# Mutations in an antibody Fv designed against a Legionella protein

The target is a Legionella protein with a bacterial immunoglobulin-like domain.

Target sequence (residues unprefixed): MLNKLLVTGFTIVSLFVPHYALAQDDSCEVQVAVASPPIGLDQSVAFNVTNDNGLSKSIIMNGGDRPRIIGKLTCSPLPYNISATAYFTPQYEGLSGIRNQPIGECVLKAGPVVLNGSNNSVAVVFPNDFICNH

Starting Fv (heavy chain H:, light chain L:, each numbered sequentially): VH: QVQLQQSGAELMNPGASVKISCKSTGYSSTSILIEWVKQRPGHGLEWMGEILLGAPYTNHNEKFKGKAIFTADASSNTAYMELSSLTSEDSAVYYCARANLELDNVMDYWGQGTLVTVSA VL: DVLMTQTPLSLPVSLGDQASISCRSSQTIVNQDGEDLIEWYLQKPGQSPKLLIYKASNRFSGVPDRVSGSGSGTDFTLKISRVEAEDLGVYYCFQSFSRRGTFGGGTKLEIK

Predicted complex (target, then binder):
């Protein structure tokens, strides 16, 4: 005779853990430096830090500048991509708008970098830590 | 909490080389910018240059290029400065200091100094 | 190189006096955010230098309110409103703007 399937209903109690109770840690940073030489005083280097969540921060340094930081980065398991572009520093010649053309586009040799609570900073030096191709 | 501990005093002969160490403790960051400063007896402070631990960056005051070599062991947070071909002009106290990159490279913590004496 | 000229070389005072020390740079030392990259350090007898003031006017942690920095462009001043014994020593200005940082010649603050 008909076997009734006993379905023990269990209620999945979705406990909403309030994610907003956990403070976001934005104390991570990338320390950036330019090796001069080989980078000339007439050159500049744009460092870029990006991730897959759409974060994008950059800093431009001149040849001969002392080290600086790209700070206030979210500390998380999501990796950062670090890239650099070298240019001649523009010699402004009025309102004609001389376009600054890159002379090198480079990516970090080490690949993407995770910055989290136990590893909250990294130092990178252009060009030494970068692969510049194409 | 940051402390910089330098190696002890050195008495050296002219023409020799000396290597001074600067160990950073109490700092949890993986990278440290270290400044080197010279002070001859009766003279002021003179900036010699800097090294970024954990990265291949150094910068010299041109006066000390060829006199001073900056190296580091990033795994031990230790910077080194080697002085070569010593003369009486190299007799000085040598300081290391941490440059704080968040404050545009101000020297907020200093080592105790290392006295180097080069005999006449 | 940026030359930093400090005056006076020696500043004898009585305790409780106001002291004023001048530093003049050979060029402007302003970063791209409009900040003057000058610092003041104190070296007490037998001690390492200590940071007092950065970016012309910011007191470092633990520096008493009687110590202040001011100025812009090429002319900078350190003032001590009421000199105490712990203020005695040699004061150095330093520019951190150029690729090669440079110290001023120093000013010795000493008792008359």

All structures and effects on binding described here are computed from models of the complex, not measured.

1. The first trial puts isoleucine in place of H:Ala55, which rests on target Ala123 from CDR-H2. The mutation is computed to be strongly unfavorable, and the starting design remains the parent. Isoleucine also reaches Val124 and Val125, but H:Thr30 loses its hydrogen bonds to Ser121, suggesting that the branched side chain shifts the neighboring loop.

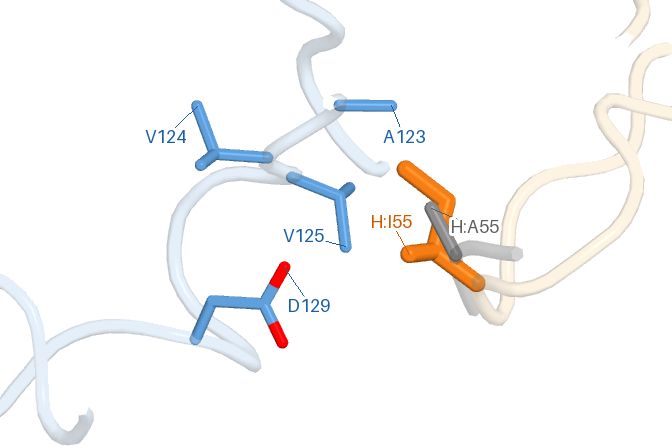
Isoleucine (orange) in place of H:Ala55 (gray), with target Ala123, Val124, Val125 and Asp129 (blue). In every panel, a dashed line is a polar contact in that particular model; some don't hold up in repeat predictions, and the text doesn't count them.

2. Lysine is tried in place of H:Glu35, which forms a salt bridge with Arg66. The variant is a far poorer predicted binder. The lysine cannot be placed reliably, but repulsion between two positive charges is a likely cause.

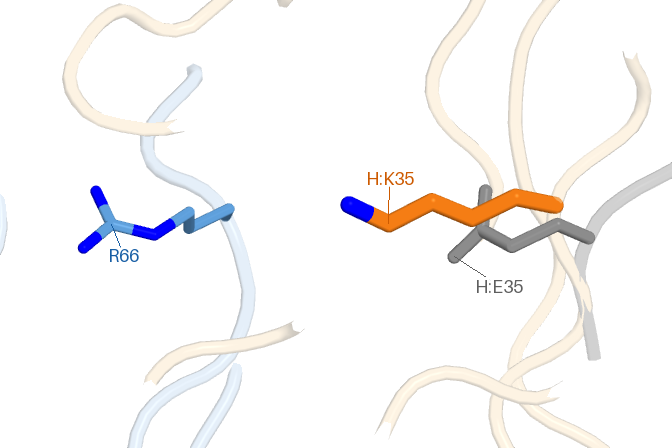
Lysine in place of H:Glu35, with target Arg66.

3. Phenylalanine goes in place of H:Tyr57, a CDR-H2 residue lying against Ala33 and Pro67. This is predicted to weaken binding. The ring keeps both partners and adds Val125, so the contacts do not explain the apparent value of the hydroxyl.

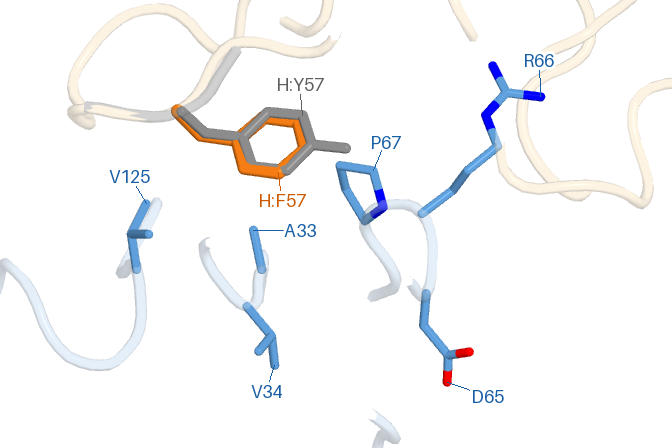
Phenylalanine in place of H:Tyr57, with target Ala33, Pro67 and Val125.

4. In CDR-L3, glutamate is put in place of L:Ser98, which grazes Arg66. Predicted binding is essentially unchanged. Glutamate stays peripheral and forms no salt bridge, while L:Ser96 loses its backbone hydrogen bond to Arg66.

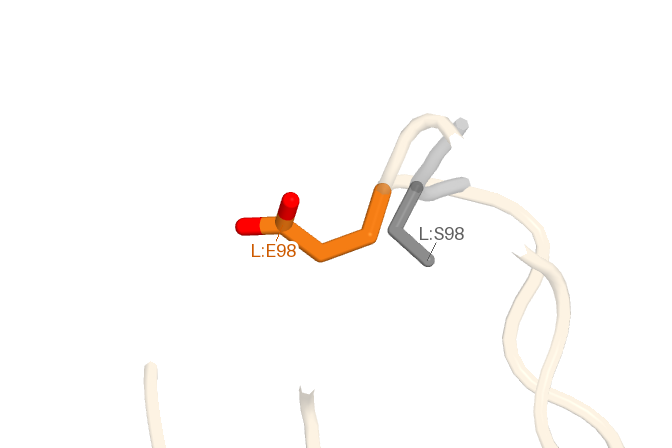
Glutamate in place of L:Ser98, with no target residue near enough to show.

5. Proline is tried in place of H:Gly54, in marginal contact with Ala123. The mutation is computed to be neutral and is not kept. Proline remains marginal too. Elsewhere, H:Ser31 gains a hydrogen bond to Gln31 and L:Arg99 meets Leu41, perhaps offsetting lost packing between H:Ala55 and Ala123.

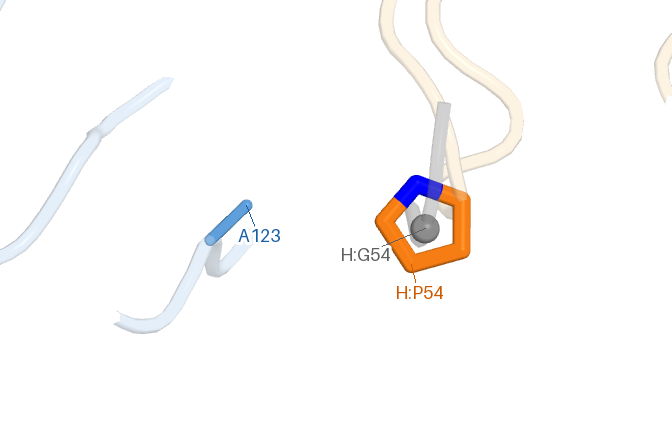
Proline in place of H:Gly54, with target Ala123.

6. In CDR-H1, lysine goes in place of H:Ser29, which hydrogen-bonds to Ser121. The variant outperforms the parent in silico and replaces it. Lysine bonds to the Ser27 backbone and lies along Glu29 and Ser121, although the bond from L:Ser96 to Arg66 disappears. Its longer reach probably lets it span target segments that serine cannot.

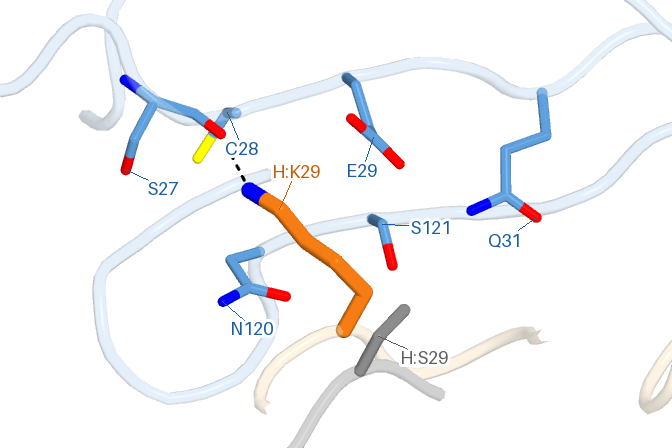
Lysine in place of H:Ser29, with target Ser27, Glu29 and Ser121.

7. Tyrosine is then put in place of H:Lys29, which contacts Ser27, Glu29 and Ser121. The two are comparable predicted binders, so lysine stays. Tyrosine preserves these contacts and adds Asn120, while H:Ser31 bonds to Ser121 and L:Ser96 regains Arg66. Reach and packing thus seem more important here than positive charge.

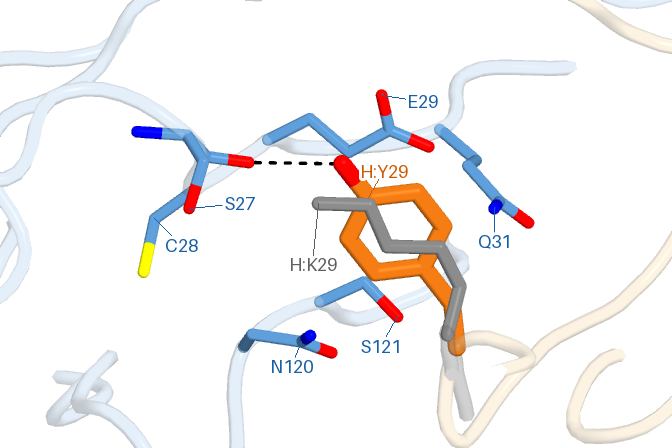
Tyrosine in place of H:Lys29, with target Ser27, Glu29, Asn120 and Ser121.

8. Serine is tried in place of L:Arg99, which in this parent touches Gly64 and hydrogen-bonds to the Ser36 backbone. The mutation is predicted to be harmless but is not adopted. Serine retains only Gly64, implying that the hydrogen bond contributes little.

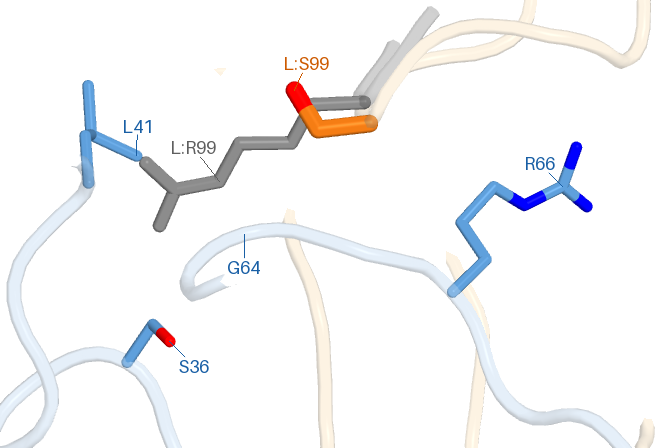
Serine in place of L:Arg99, with target Ser36 and Gly64.

9. In CDR-H3, glutamine goes in place of H:Asn105, a hydrogen-bond partner of the Pro67 backbone. The variant matches the parent in silico and is set aside. The longer amide keeps that bond and leans on Arg66, and H:Ser31 bonds to Ser121, without evident benefit.

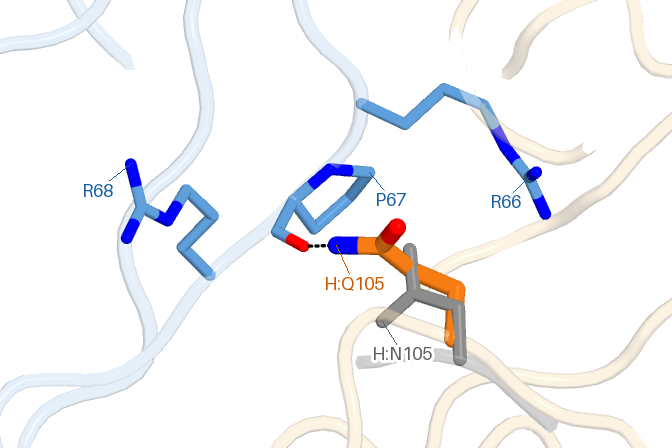
Glutamine in place of H:Asn105, with target Arg66 and Pro67.

10. Lysine is put in place of H:Ala55, which still rests on Ala123. The mutation is predicted to strengthen binding and is carried forward. Lysine stretches over Ala123 and Val125, bonds to the Ala123 backbone and forms a salt bridge with Asp129. H:Ser28 loses a backbone bond to Asn120, and H:Leu52 leaves Ala123. Since isoleucine also covered Ala123 and Val125, the advantage probably lies in a flexible, unbranched chain with a charged tip.

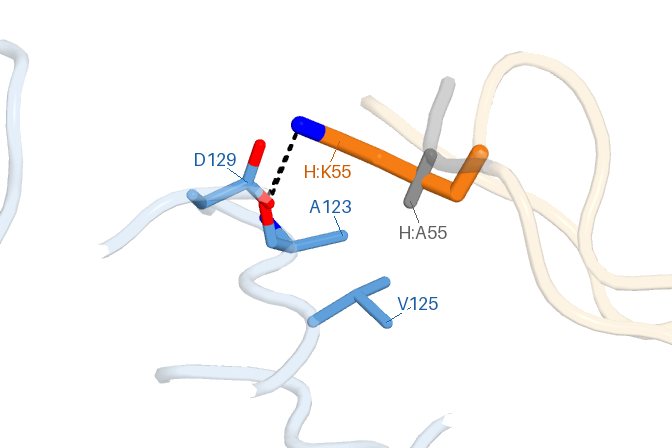
Lysine in place of H:Ala55, with target Ala123, Val125 and Asp129.

11. Serine is tried again in place of L:Arg99, which now lies against Leu41 and Gly64. The computed effect is neutral, and arginine stays. Serine only brushes Gly64 and Arg66, so the arginine's packing appears dispensable.

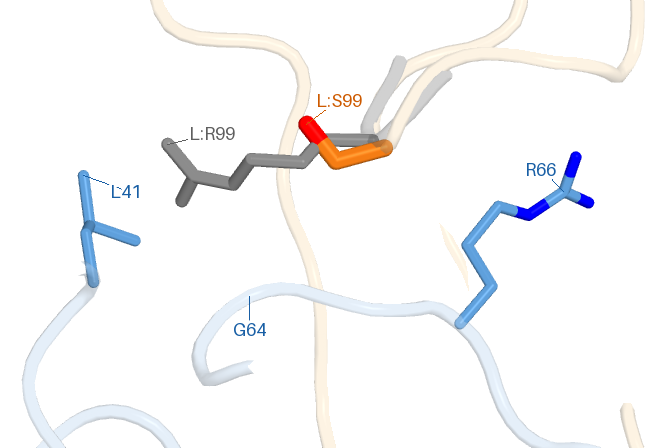
Serine in place of L:Arg99, with target Leu41, Gly64 and Arg66.

12. Histidine goes in place of the same L:Arg99, beside Leu41 and Gly64. It performs about as well in silico and is not retained. Histidine touches Gly64 and hydrogen-bonds to Asp65, consistent with a tolerant position where different contacts serve equally.

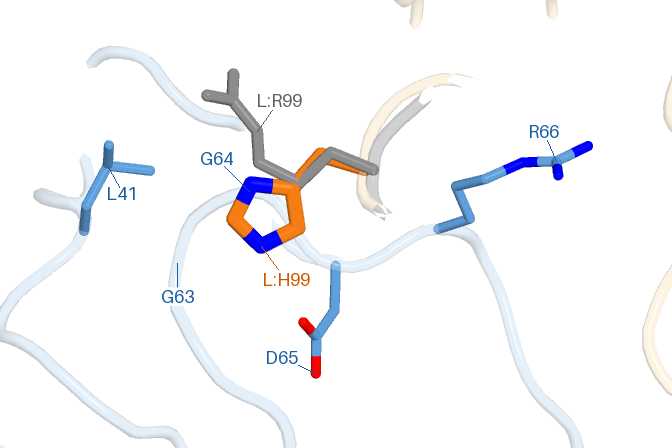
Histidine in place of L:Arg99, with target Leu41, Gly64 and Asp65.

13. In CDR-L1, tyrosine is put in place of L:Gln32, which scarcely reaches Arg68. The mutation is predicted to be neither helpful nor harmful, and the parent stands. The ring finds no stable partner, probably because it lies at the fringe of the interface.

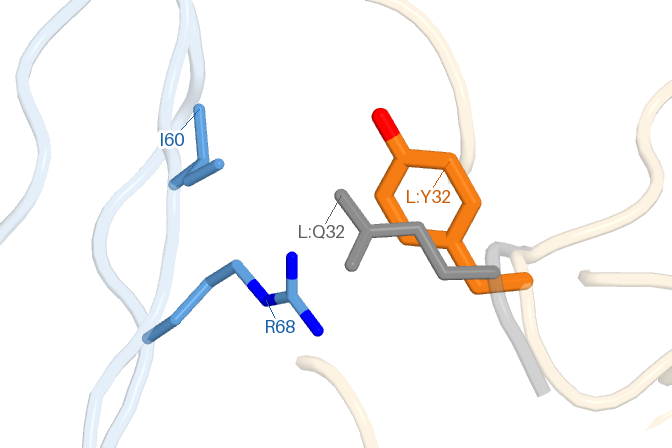
Tyrosine in place of L:Gln32, with target Ile60 and Arg68.

14. Histidine is tried in place of H:Ser31, whose backbone hydrogen-bonds to Gln31. Computed binding stays level, and serine is kept. Histidine trades that bond for packing against Ala123, apparently an even exchange.

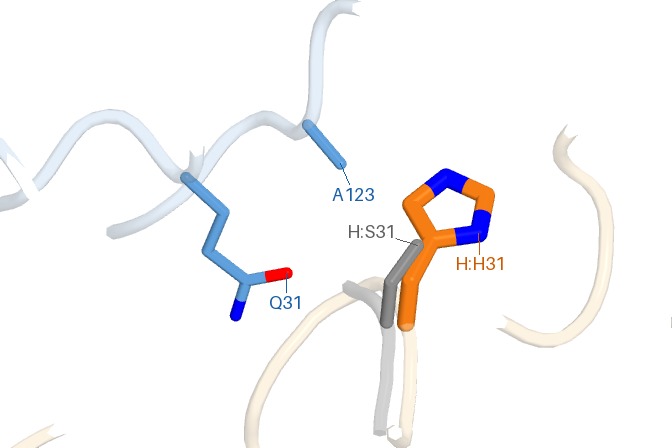
Histidine in place of H:Ser31, with target Gln31 and Ala123.

15. This trial combines alanine in place of H:Thr30 with leucine in place of H:Asn105. The threonine packs against Ser121 and bonds to it through side chain and backbone, while the asparagine bonds to the Pro67 backbone. The pair is computed to be favorable, and both enter the parent. Alanine keeps the backbone bond and nestles against Ser121, Val122 and Ala123; leucine gives up the Pro67 bond and lies against Arg66. Nonpolar packing may outweigh the lost hydrogen bonds, but neither mutation can be credited alone.

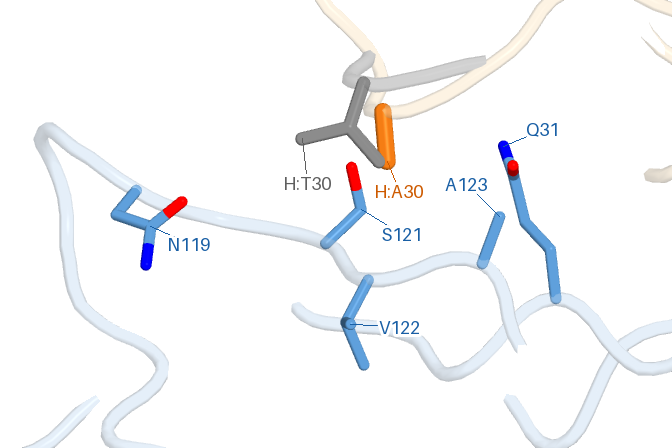
Alanine in place of H:Thr30, with target Ser121, Val122 and Ala123.

16. Tyrosine goes in place of H:Leu52, which lightly touches Ala33 and Val125. The variant underperforms the parent in silico. Tyrosine bonds to Gln31 and packs against it and Ala33, while H:Leu101 gains contact with Arg68. These additions do not explain the result, though the larger ring may crowd the site.

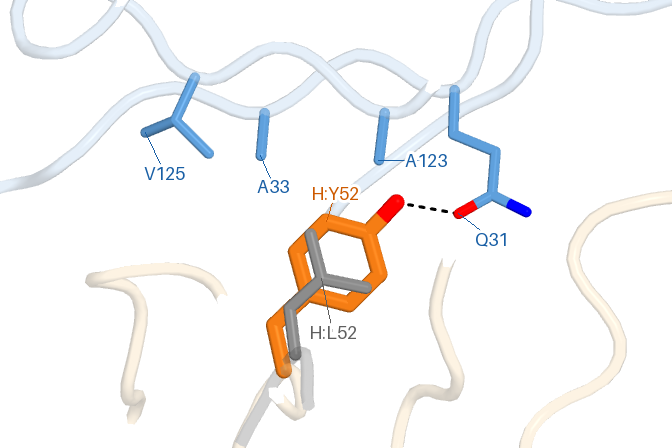
Tyrosine in place of H:Leu52, with target Gln31, Ala33 and Val125.

17. Isoleucine is put in place of H:Glu50, which lies against Arg66 and forms a salt bridge with it. The mutation is predicted to be very harmful. Isoleucine hardly reaches Arg66, although H:Leu101 again picks up Arg68. The likely cost is leaving the charge of Arg66 without one of its acidic partners.

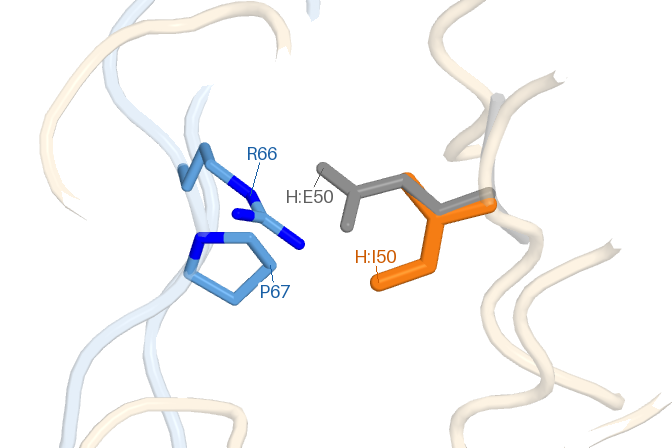
Isoleucine in place of H:Glu50, with target Arg66 and Pro67.

The best design is the product of trial 15, carrying H:Lys29, H:Ala30, H:Lys55 and H:Leu105. It is a far better predicted binder than the starting Fv, and its interface is modelled with confidence.

Final sequence: VH: QVQLQQSGAELMNPGASVKISCKSTGYSKASILIEWVKQRPGHGLEWMGEILLGKPYTNHNEKFKGKAIFTADASSNTAYMELSSLTSEDSAVYYCARANLELDLVMDYWGQGTLVTVSA VL: DVLMTQTPLSLPVSLGDQASISCRSSQTIVNQDGEDLIEWYLQKPGQSPKLLIYKASNRFSGVPDRVSGSGSGTDFTLKISRVEAEDLGVYYCFQSFSRRGTFGGGTKLEIK

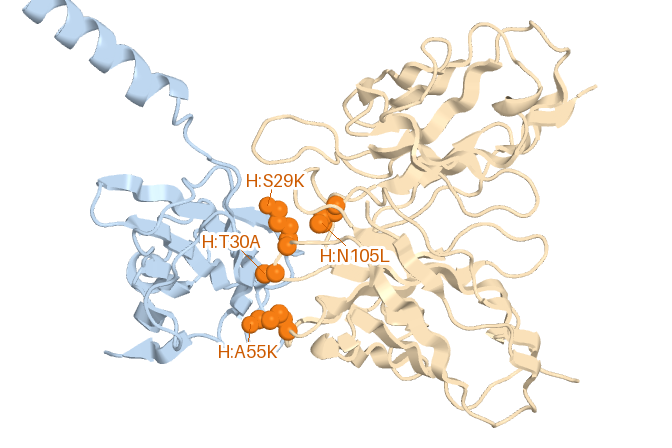
The final complex, with the target pale blue, the binder pale orange and the side chains that differ from the start as orange spheres.

Against this target, the predictions favor an interface carried by the heavy chain, with acidic residues at H:35 and H:50 both paired with Arg66. They favor a long side chain at H:29, lysine or tyrosine, that reaches the Ser27 backbone, and a flexible cation at H:55 that crosses Ala123 and Val125 to meet Asp129. A small residue at H:30 and a nonpolar one at H:105 are favored as a pair. Around Pro67, tyrosine is preferred to phenylalanine at H:57; H:Leu33 and H:Leu101 also pack there but are untested. The light-chain positions tried are tolerant and offer no predicted gain.

The predictions argue most strongly against reversing or removing either negative charge beside Arg66 and against isoleucine at H:55, and also against tyrosine at H:52. Added contacts alone are a poor guide, since several mutations touch more of the target yet weaken predicted binding.